Design review of a minibinder against an archaeal YbhB/YbcL family protein

The target is a Raf kinase inhibitor-like protein of the YbhB/YbcL family, from Archaea; the sequence used may be one domain of it.

Target sequence: MELIVSLDFDYYPDRHTCKGRDISPKVRIEGLQRRFMALMLEDHDAPERPFVHWVIWNVPARAVIPEGVSKTERPSELDGAVQGSTTGGNIGYEGPCPPRGRTHRYDLKVYGYDEPLDLGPGATREELLALLEGQSTQYGVAAADYGR

Starting binder, 68 residues: HVPPELRPEFVEAHRILVREFRALIAKPGPSEDQRRKIARKASIAVTFLKRVGKLDEAEQIKREYAAS

A model of the two together, with the target as the first chain:
Amino acid sequence: MELIVSLDFDYYPDRHTCKGRDISPKVRIEGLQRRFMALMLEDHDAPERPFVHWVIWNVPARAVIPEGVSKTERPSELDGAVQGSTTGGNIGYEGPCPPRGRTHRYDLKVYGYDEPLDLGPGATREELLALLEGQSTQYGVAAADYGR
Amino acid sequence: HVPPELRPEFVEAHRILVREFRALIAKPGPSEDQRRKIARKASIAVTFLKRVGKLDEAEQIKREYAAS
């Protein structure tokens, strides 16, 4: 059972990147039948592969995640959600910032699952994925490019 | 169970996790923060290994953690 994950763009507006306000995008999710979501934004074109731009889990099921999720360990606007560490060492969303003259593809992966994860803030993509192993999950991906 | 096309990604995530765990325990005098990271990584690695049926490997991680 596949999720449909949508962004309002296929090329990142500057407000969601290092060239602008660096805020998370609005995310739409269709077909979710699980209680919770985890999201991760990944760049597989980066020298440190993958460069992880966003890790968030235990997001209560909802059709829309608004843009500008607070860059805190436990963003109150998404009750119960927890944010992890980016490859750059930051908590919460860290927007696309590829080398000048290069365009990278960013995959926003979404996992739906039923058992909340016992995983404290600051965890990595790898720690999150290892805990999802063994749960019945739904999965979807939205991709968009960015270059500067 | 995760979709089959995602399983290699989960296995690779586990391998990275174990590598980071081993790098942390190899350093002398870990800080309180590093001790918390070591404990978290060990717990998650053991959980993963048990779920995929690699019980001997899970016990090895437990022994490495206990010795750290």

The site centers on a target helix running from Arg125 to Leu132, where acidic Glu126 and Glu127 sit beside nonpolar Leu129, Ala130 and Leu131. Loops flank it, one carrying Glu133, and nearby strands contribute Glu42, Lys109, Tyr111 and Tyr139. The binder meets this surface with two helices.

Every structure here is predicted, and every binding outcome is inferred from those models, not measured. Each trial is compared with the working design, the best variant up to that point. Mutations are always in the binder.

Trial 1. Ile44Met/Phe48Tyr makes predicted affinity fall sharply. In the starting design's second helix, Ile44 rests against target Glu127 and Leu131, and Phe48 against target Ala130 and Glu133. The variant cannot be placed reliably on the target. A flexible methionine and an added hydroxyl may suit this patch poorly, but their effects cannot be separated.

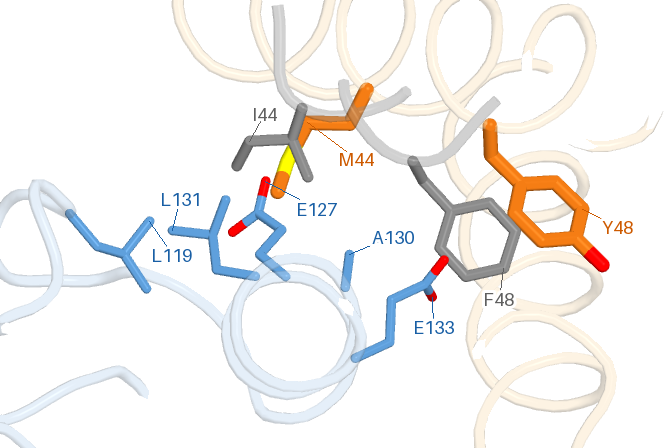
Ile44Met/Phe48Tyr near target Glu127, Ala130, Leu131 and Glu133, with old side chains gray, new ones orange and target residues blue. Only one of the repeated predictions is pictured each time, with dashes for its possible hydrogen bonds; the text counts only contacts that most of the models share.

Trial 2. Phe10Gln/Phe48Trp is strongly disfavored by the calculation. Phe10, in the binder's first helix, lies among target Tyr111, Leu129, Leu132 and Glu133. Glutamine offers that largely nonpolar surface a polar amide, while tryptophan needs more room than binder Phe48. Either could explain why no dependable bound arrangement emerges.

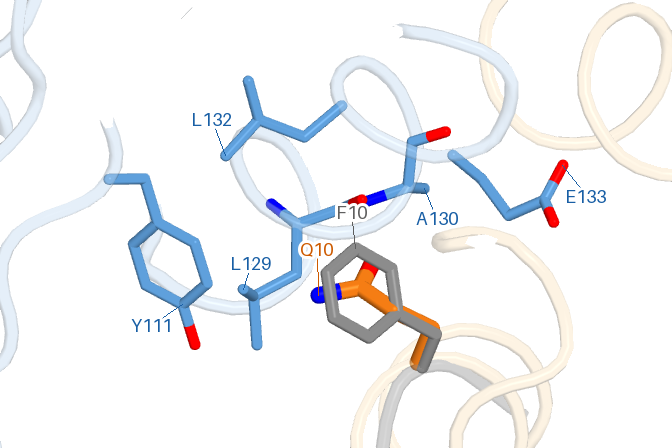
Phe10Gln, overlaid on the earlier design's pose, with target Tyr111, Leu129, Leu132 and Glu133.

Trial 3. Arg7His/Glu9Phe/Arg40Asn is predicted to destabilize the complex severely. The original residues all form salt bridges: Arg7 with target Glu133, Glu9 with target Lys109 and Arg125, and, from the second helix, Arg40 with target Glu127. Their replacements are largely uncharged, so lost charge pairing is a plausible cause, although the variant's placement is too uncertain to show it.

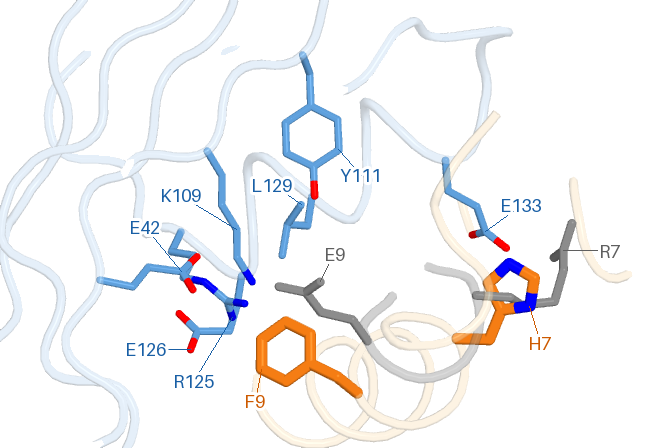
Glu9Phe and Arg7His beside target Lys109, Arg125 and Glu133.

Trial 4. Ile44Trp/Arg51Leu is computed to be highly unfavorable. Binder Arg51, late in the second helix, hydrogen-bonds to the backbone of target Leu131, which a leucine side chain cannot do. Tryptophan may also crowd the spot where binder Ile44 meets the target helix. The model settles on no clear binding mode, and the starting sequence remains the working design.

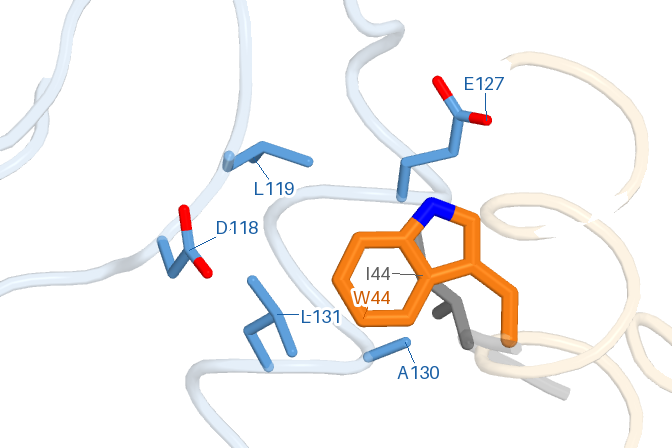
Ile44Trp with target Leu119, Glu127, Ala130 and Leu131.

Trial 5. With Val2Thr/Glu9Asp, predicted affinity rises sharply. Val2, in the binder's N-terminal loop, only grazes the target. Threonine hydrogen-bonds to target Glu133 and the backbone of Gly134, and its own backbone pairs with that of target Gln135. Binder Val52 also comes to rest on target Glu133. The shorter Asp9, however, loses the salt bridges to target Lys109 and Arg125. The new loop contacts probably outweigh that loss, though neither mutation is tested alone. Both enter the working design.

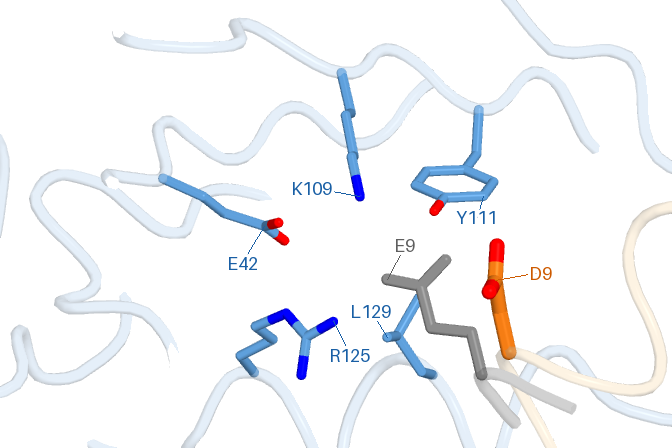
Glu9Asp near target Glu42, Lys109, Tyr111 and Arg125.

Trial 6. Asp9Glu/Gln34Asp/Lys54Arg is predicted to stabilize the complex. Where binder Asp9 just brushes target Tyr111, glutamate hydrogen-bonds to it, lies against target Leu129 and regains the salt bridges to Lys109 and Arg125. Its extra methylene seems to supply the necessary reach, despite the like charge of target Glu42 nearby. Binder positions 34 and 54 make no lasting target contact before or after, so Glu9 is the likeliest contributor, though it is not isolated. All three mutations are carried forward.

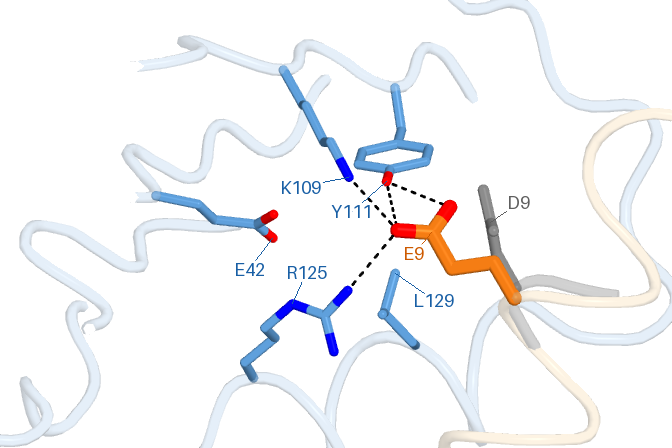
Asp9Glu among target Glu42, Lys109, Tyr111, Arg125 and Leu129.

Trial 7. The calculation heavily disfavors Ile44Gly/Phe48Ala. These mutations strip away most of the side-chain surface that covers target Glu127, Ala130, Leu131 and Glu133, and glycine may also loosen the binder's second helix. No reliable complex is modelled, as might be expected if that packing helps seat the binder.

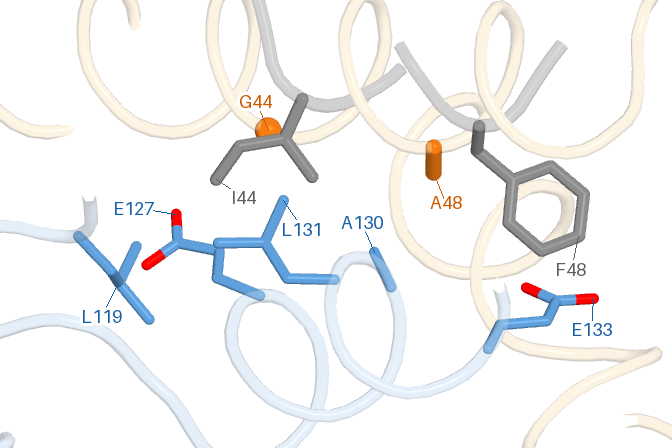
Ile44Gly/Phe48Ala opposite target Glu127, Ala130, Leu131 and Glu133.

Trial 8. Leu6His/Lys41Arg/Phe48Leu brings a steep fall in predicted affinity. In the working design, first-helix Leu6 nestles against target Tyr111, Thr137 and Tyr139, and second-helix Lys41 pairs with target Glu127. Arginine preserves the charge, which casts more suspicion on the polar histidine and the loss of the Phe48 ring. Without a trustworthy pose, the cause stays open.

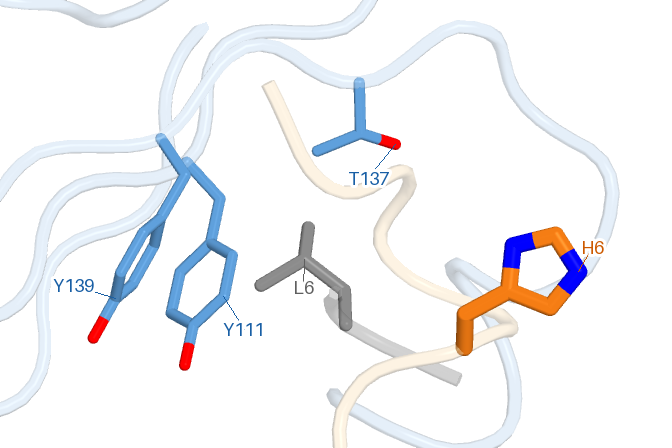
Leu6His, superimposed on the earlier design's pose, with target Tyr111, Thr137 and Tyr139.

Trial 9. Thr2Asn/Thr47Gln leaves predicted affinity essentially unchanged. Asparagine trades the hydrogen bonds of Thr2 for others, to target Thr137 and the backbone of Glu133, Gln135 and Thr137. In the second helix, Gln47 only skims target Leu131, which Thr47 packs against. Neighboring contacts show both gains and losses, suggesting an even exchange in which another small polar residue can hold the target loop. Neither mutation is kept.

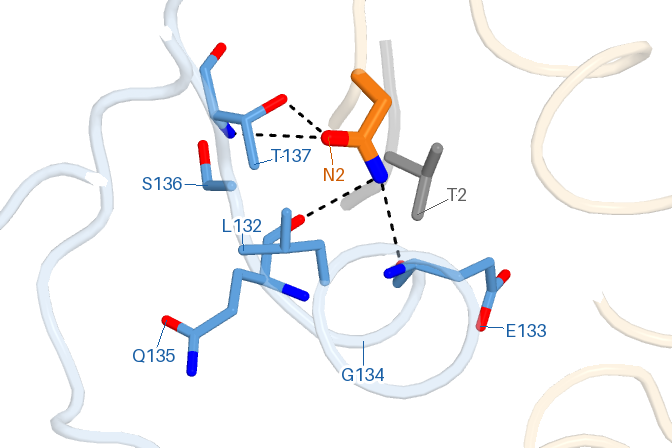
Thr2Asn alongside target residues Leu132 through Thr137.

Trial 10. Arg40Ala/Ile44Ala/Phe48Tyr is computed to be very unfavorable. Binder Ala40 gives up the salt bridge to target Glu127 and the contact with Ala123, while Ala44 still touches target Glu127 but no longer reaches Leu131. Binder Leu17 loses Glu127 as well. Tyr48 retains phenylalanine's partners, so the truncations offer the more visible explanation, though a cost from the hydroxyl cannot be excluded.

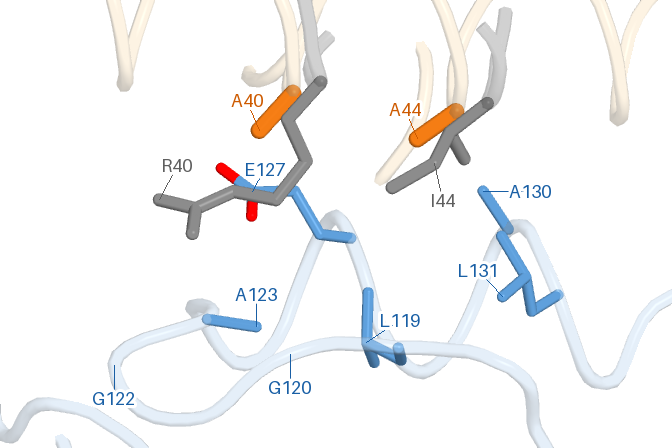
Ile44Ala and Arg40Ala near target Ala123, Glu127 and Leu131.

Trial 11. For Phe10Met/Ser43Ala, predicted affinity falls a long way. Methionine keeps contact with target Leu132 and Glu133 but loses Tyr111 and Leu129, and binder Leu6 parts from target Thr137. Position 43, in the second helix, has no steady partner in either form. The likely reading is that a narrow, flexible chain cannot span the surface that the flat ring covers.

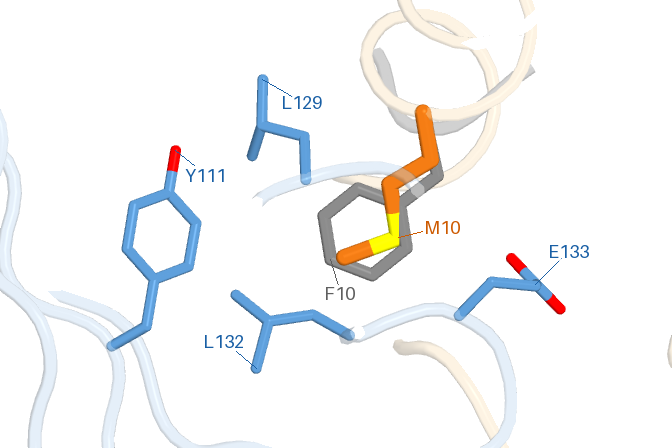
Phe10Met with target Tyr111, Leu129, Leu132 and Glu133.

Trial 12. Glu9Tyr/Phe10Tyr/Arg51Gln is predicted to destabilize the complex greatly. Binder Tyr9 makes only glancing contacts, forfeiting the salt bridges to target Lys109 and Arg125 and the hydrogen bond to Tyr111. Binder Gln51 lies against the target loop but lacks arginine's hydrogen bonds to the backbone of Leu131 and Glu133. Tyr10 keeps the packing of Phe10, which points toward the lost polar interactions as the cause.

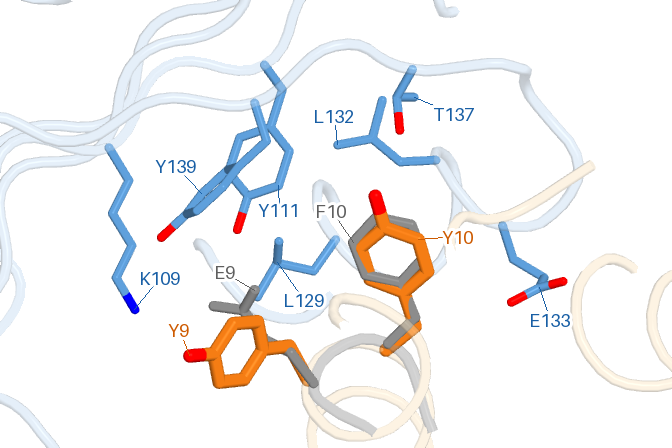
Phe10Tyr and Glu9Tyr beside target Lys109, Tyr111, Leu129 and Tyr139.

Trial 13. Thr47Met/Phe48Met is disfavored by a wide margin in the calculation. Met47 still meets target Leu131, but Met48 holds only target Ala130 and loses Glu133. Binder Thr2 also loses its hydrogen bonds to target Glu133 and Gly134, and a new salt bridge from binder Arg51 to Glu133 does not compensate. The Phe48 ring may help position that glutamate for its other partners.

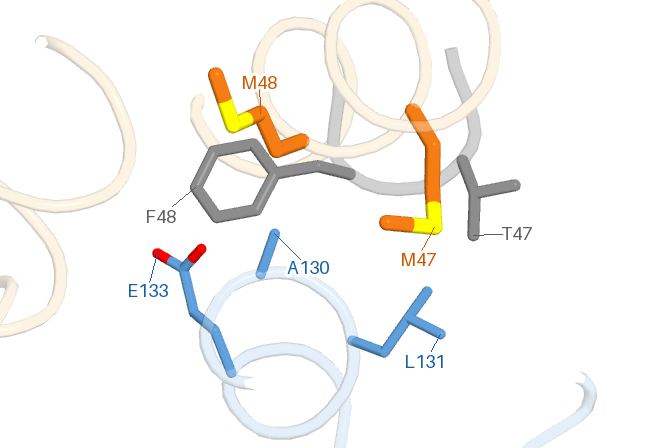
Phe48Met and Thr47Met facing target Ala130, Leu131 and Glu133.

Trial 14. Phe10Met/Glu32Ala produces a large fall in predicted affinity. As in trial 11, methionine fails to reach target Tyr111 and Leu129, and the accompanying second-helix mutation has no persistent target contact. The same loss with a different companion strengthens the inference that Met10 is responsible.

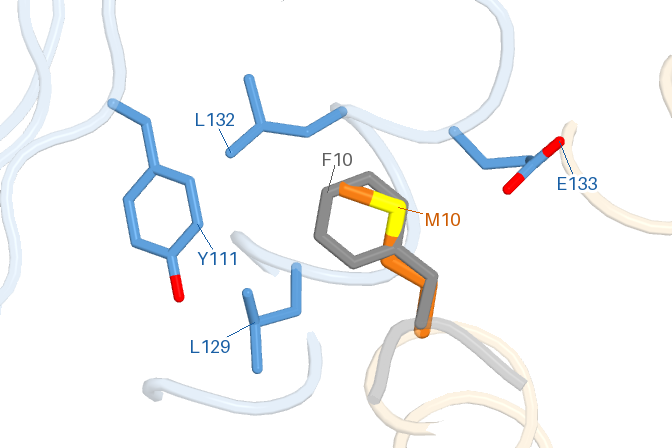
Phe10Met shown against target Tyr111, Leu129, Leu132 and Glu133.

Trial 15. Lys50Glu/Val52Asn is computed to be unfavorable. At the end of the second helix, Asn52 replaces valine's packing against target Glu133 with a hydrogen bond, and binder Arg51 stops packing there. Position 50 has no steady target contact with either charge. The new bond may not repay the cost of desolvating an amide, or added negative charge may suit this acidic site poorly.

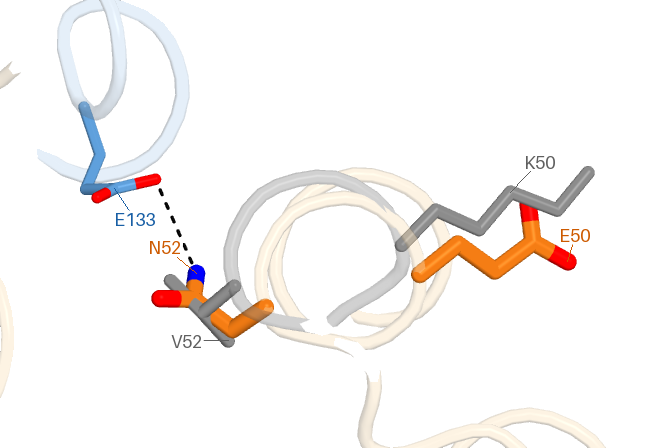
Val52Asn and Lys50Glu with target Glu133.

Trial 16. With Phe10Ile/Arg40Asp, predicted affinity falls. Ile10 loses target Tyr111 and only brushes Leu129, Leu132 and Glu133. Asp40 reverses the charge that paired with target Glu127 and drops out of contact. At the binder's N-terminus, Thr2 loses its hydrogen bonds, while His1 gains a backbone bond to target Thr137 and Glu5 meets target Tyr139. These contacts do not clearly explain why the penalty is milder than in the Met10 variants.

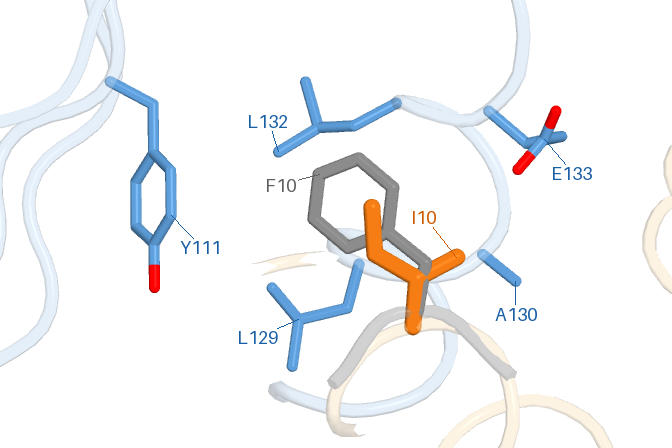
Phe10Ile among target Tyr111, Leu129, Leu132 and Glu133.

Trial 17. Phe10Tyr/Ala45Gly is computed to be about neutral. Tyrosine stays against target Leu129, Leu132 and Glu133, though not Tyr111, and binder Arg40 gains a hydrogen bond to the backbone of target Pro121. Second-helix position 45 makes no regular target contact. Compared with methionine, tyrosine suggests that a ring reaching Leu129 matters more than the Tyr111 contact itself. The working design stays as it is.

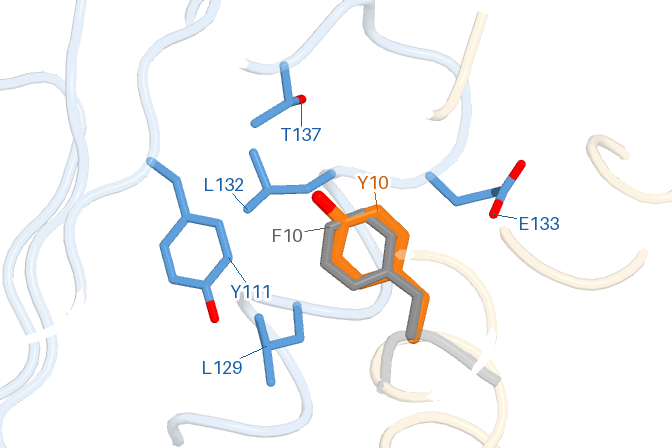
Phe10Tyr near target Tyr111, Leu129, Leu132 and Glu133.

Trial 18. The calculation strongly disfavors Phe10Met/Ala13Met/Arg40His. Ala13, in the binder's first helix, sits close against target Glu126 and Leu129, where methionine may not fit. The variant also lacks the ring at position 10 and the arginine that pairs with target Glu127. It yields no well-defined complex, and any of these changes could contribute.

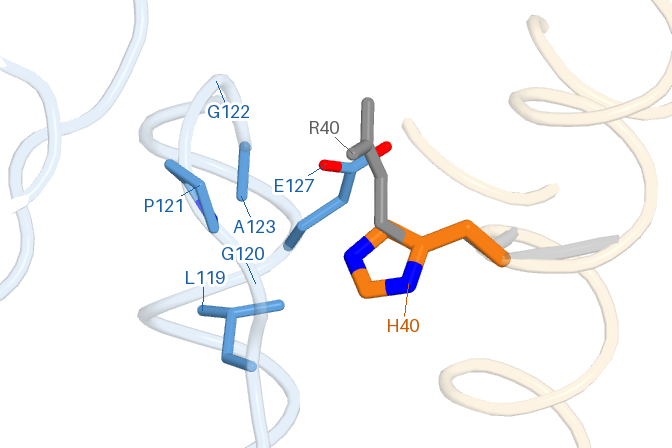
Arg40His, placed on the earlier design's pose, with target Pro121, Ala123 and Glu127.

Trial 19. Ala13His/Leu17Met is predicted to destabilize the complex severely. Binder Ala13 and Leu17 lie a helical turn apart, with the leucine resting on target Glu127. As in trial 18, a larger residue at position 13 coincides with an uncertain binding mode. Crowding against the target helix would fit both results, although neither trial isolates it.

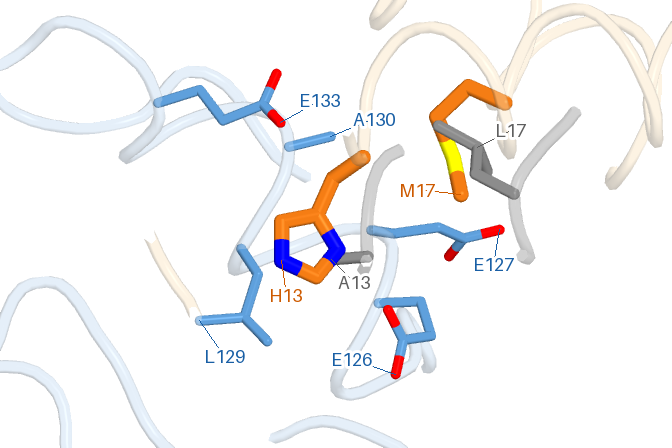
Ala13His/Leu17Met opposite target Glu126, Glu127 and Leu129.

The best design overall comes from trial 6, with predicted affinity far above that of the start and a confidently modelled interface. It carries Val2Thr/Gln34Asp/Lys54Arg, with position 9 back at its original glutamate.

Final sequence: HTPPELRPEFVEAHRILVREFRALIAKPGPSEDDRRKIARKASIAVTFLKRVGRLDEAEQIKREYAAS

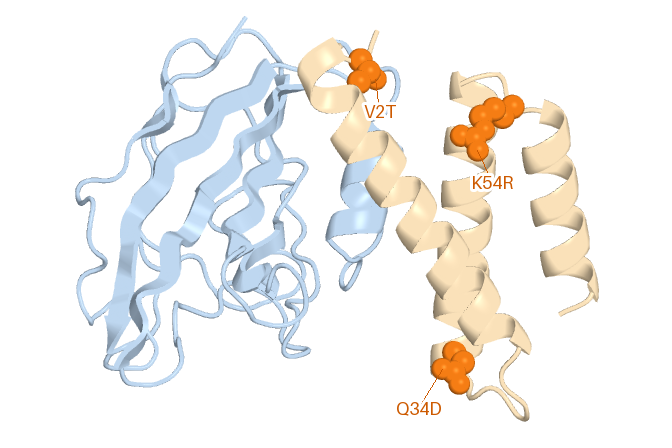
The final complex, with the target pale blue, the binder pale orange and side chains that differ from the start as orange spheres.

The predictions favor a binder that covers the target helix with nonpolar side chains. Position 10 prefers an aromatic ring over target Leu129 and Leu132, either phenylalanine or, apparently, tyrosine. Binder Ile44 and Phe48 cover target Leu131 and Ala130, a small Ala13 allows close approach, and Leu6 and Leu17 extend the packing.

Around that core, the calculations favor polar residues matched in charge and reach. These are threonine or asparagine at position 2 for the target loop, Glu9 for target Lys109 and Arg125, Arg40 and Lys41 for target Glu127, and Arg51 for the target backbone at Leu131 and Glu133.

The models argue against nonaromatic residues at binder position 10, bulk at 13, a shortened or uncharged side chain at 9, and loss of arginine at 40 or 51. Every variant that alters Ile44 or Phe48 is predicted to bind far more weakly. Because mutations are always tested in combination, each of these preferences remains an inference.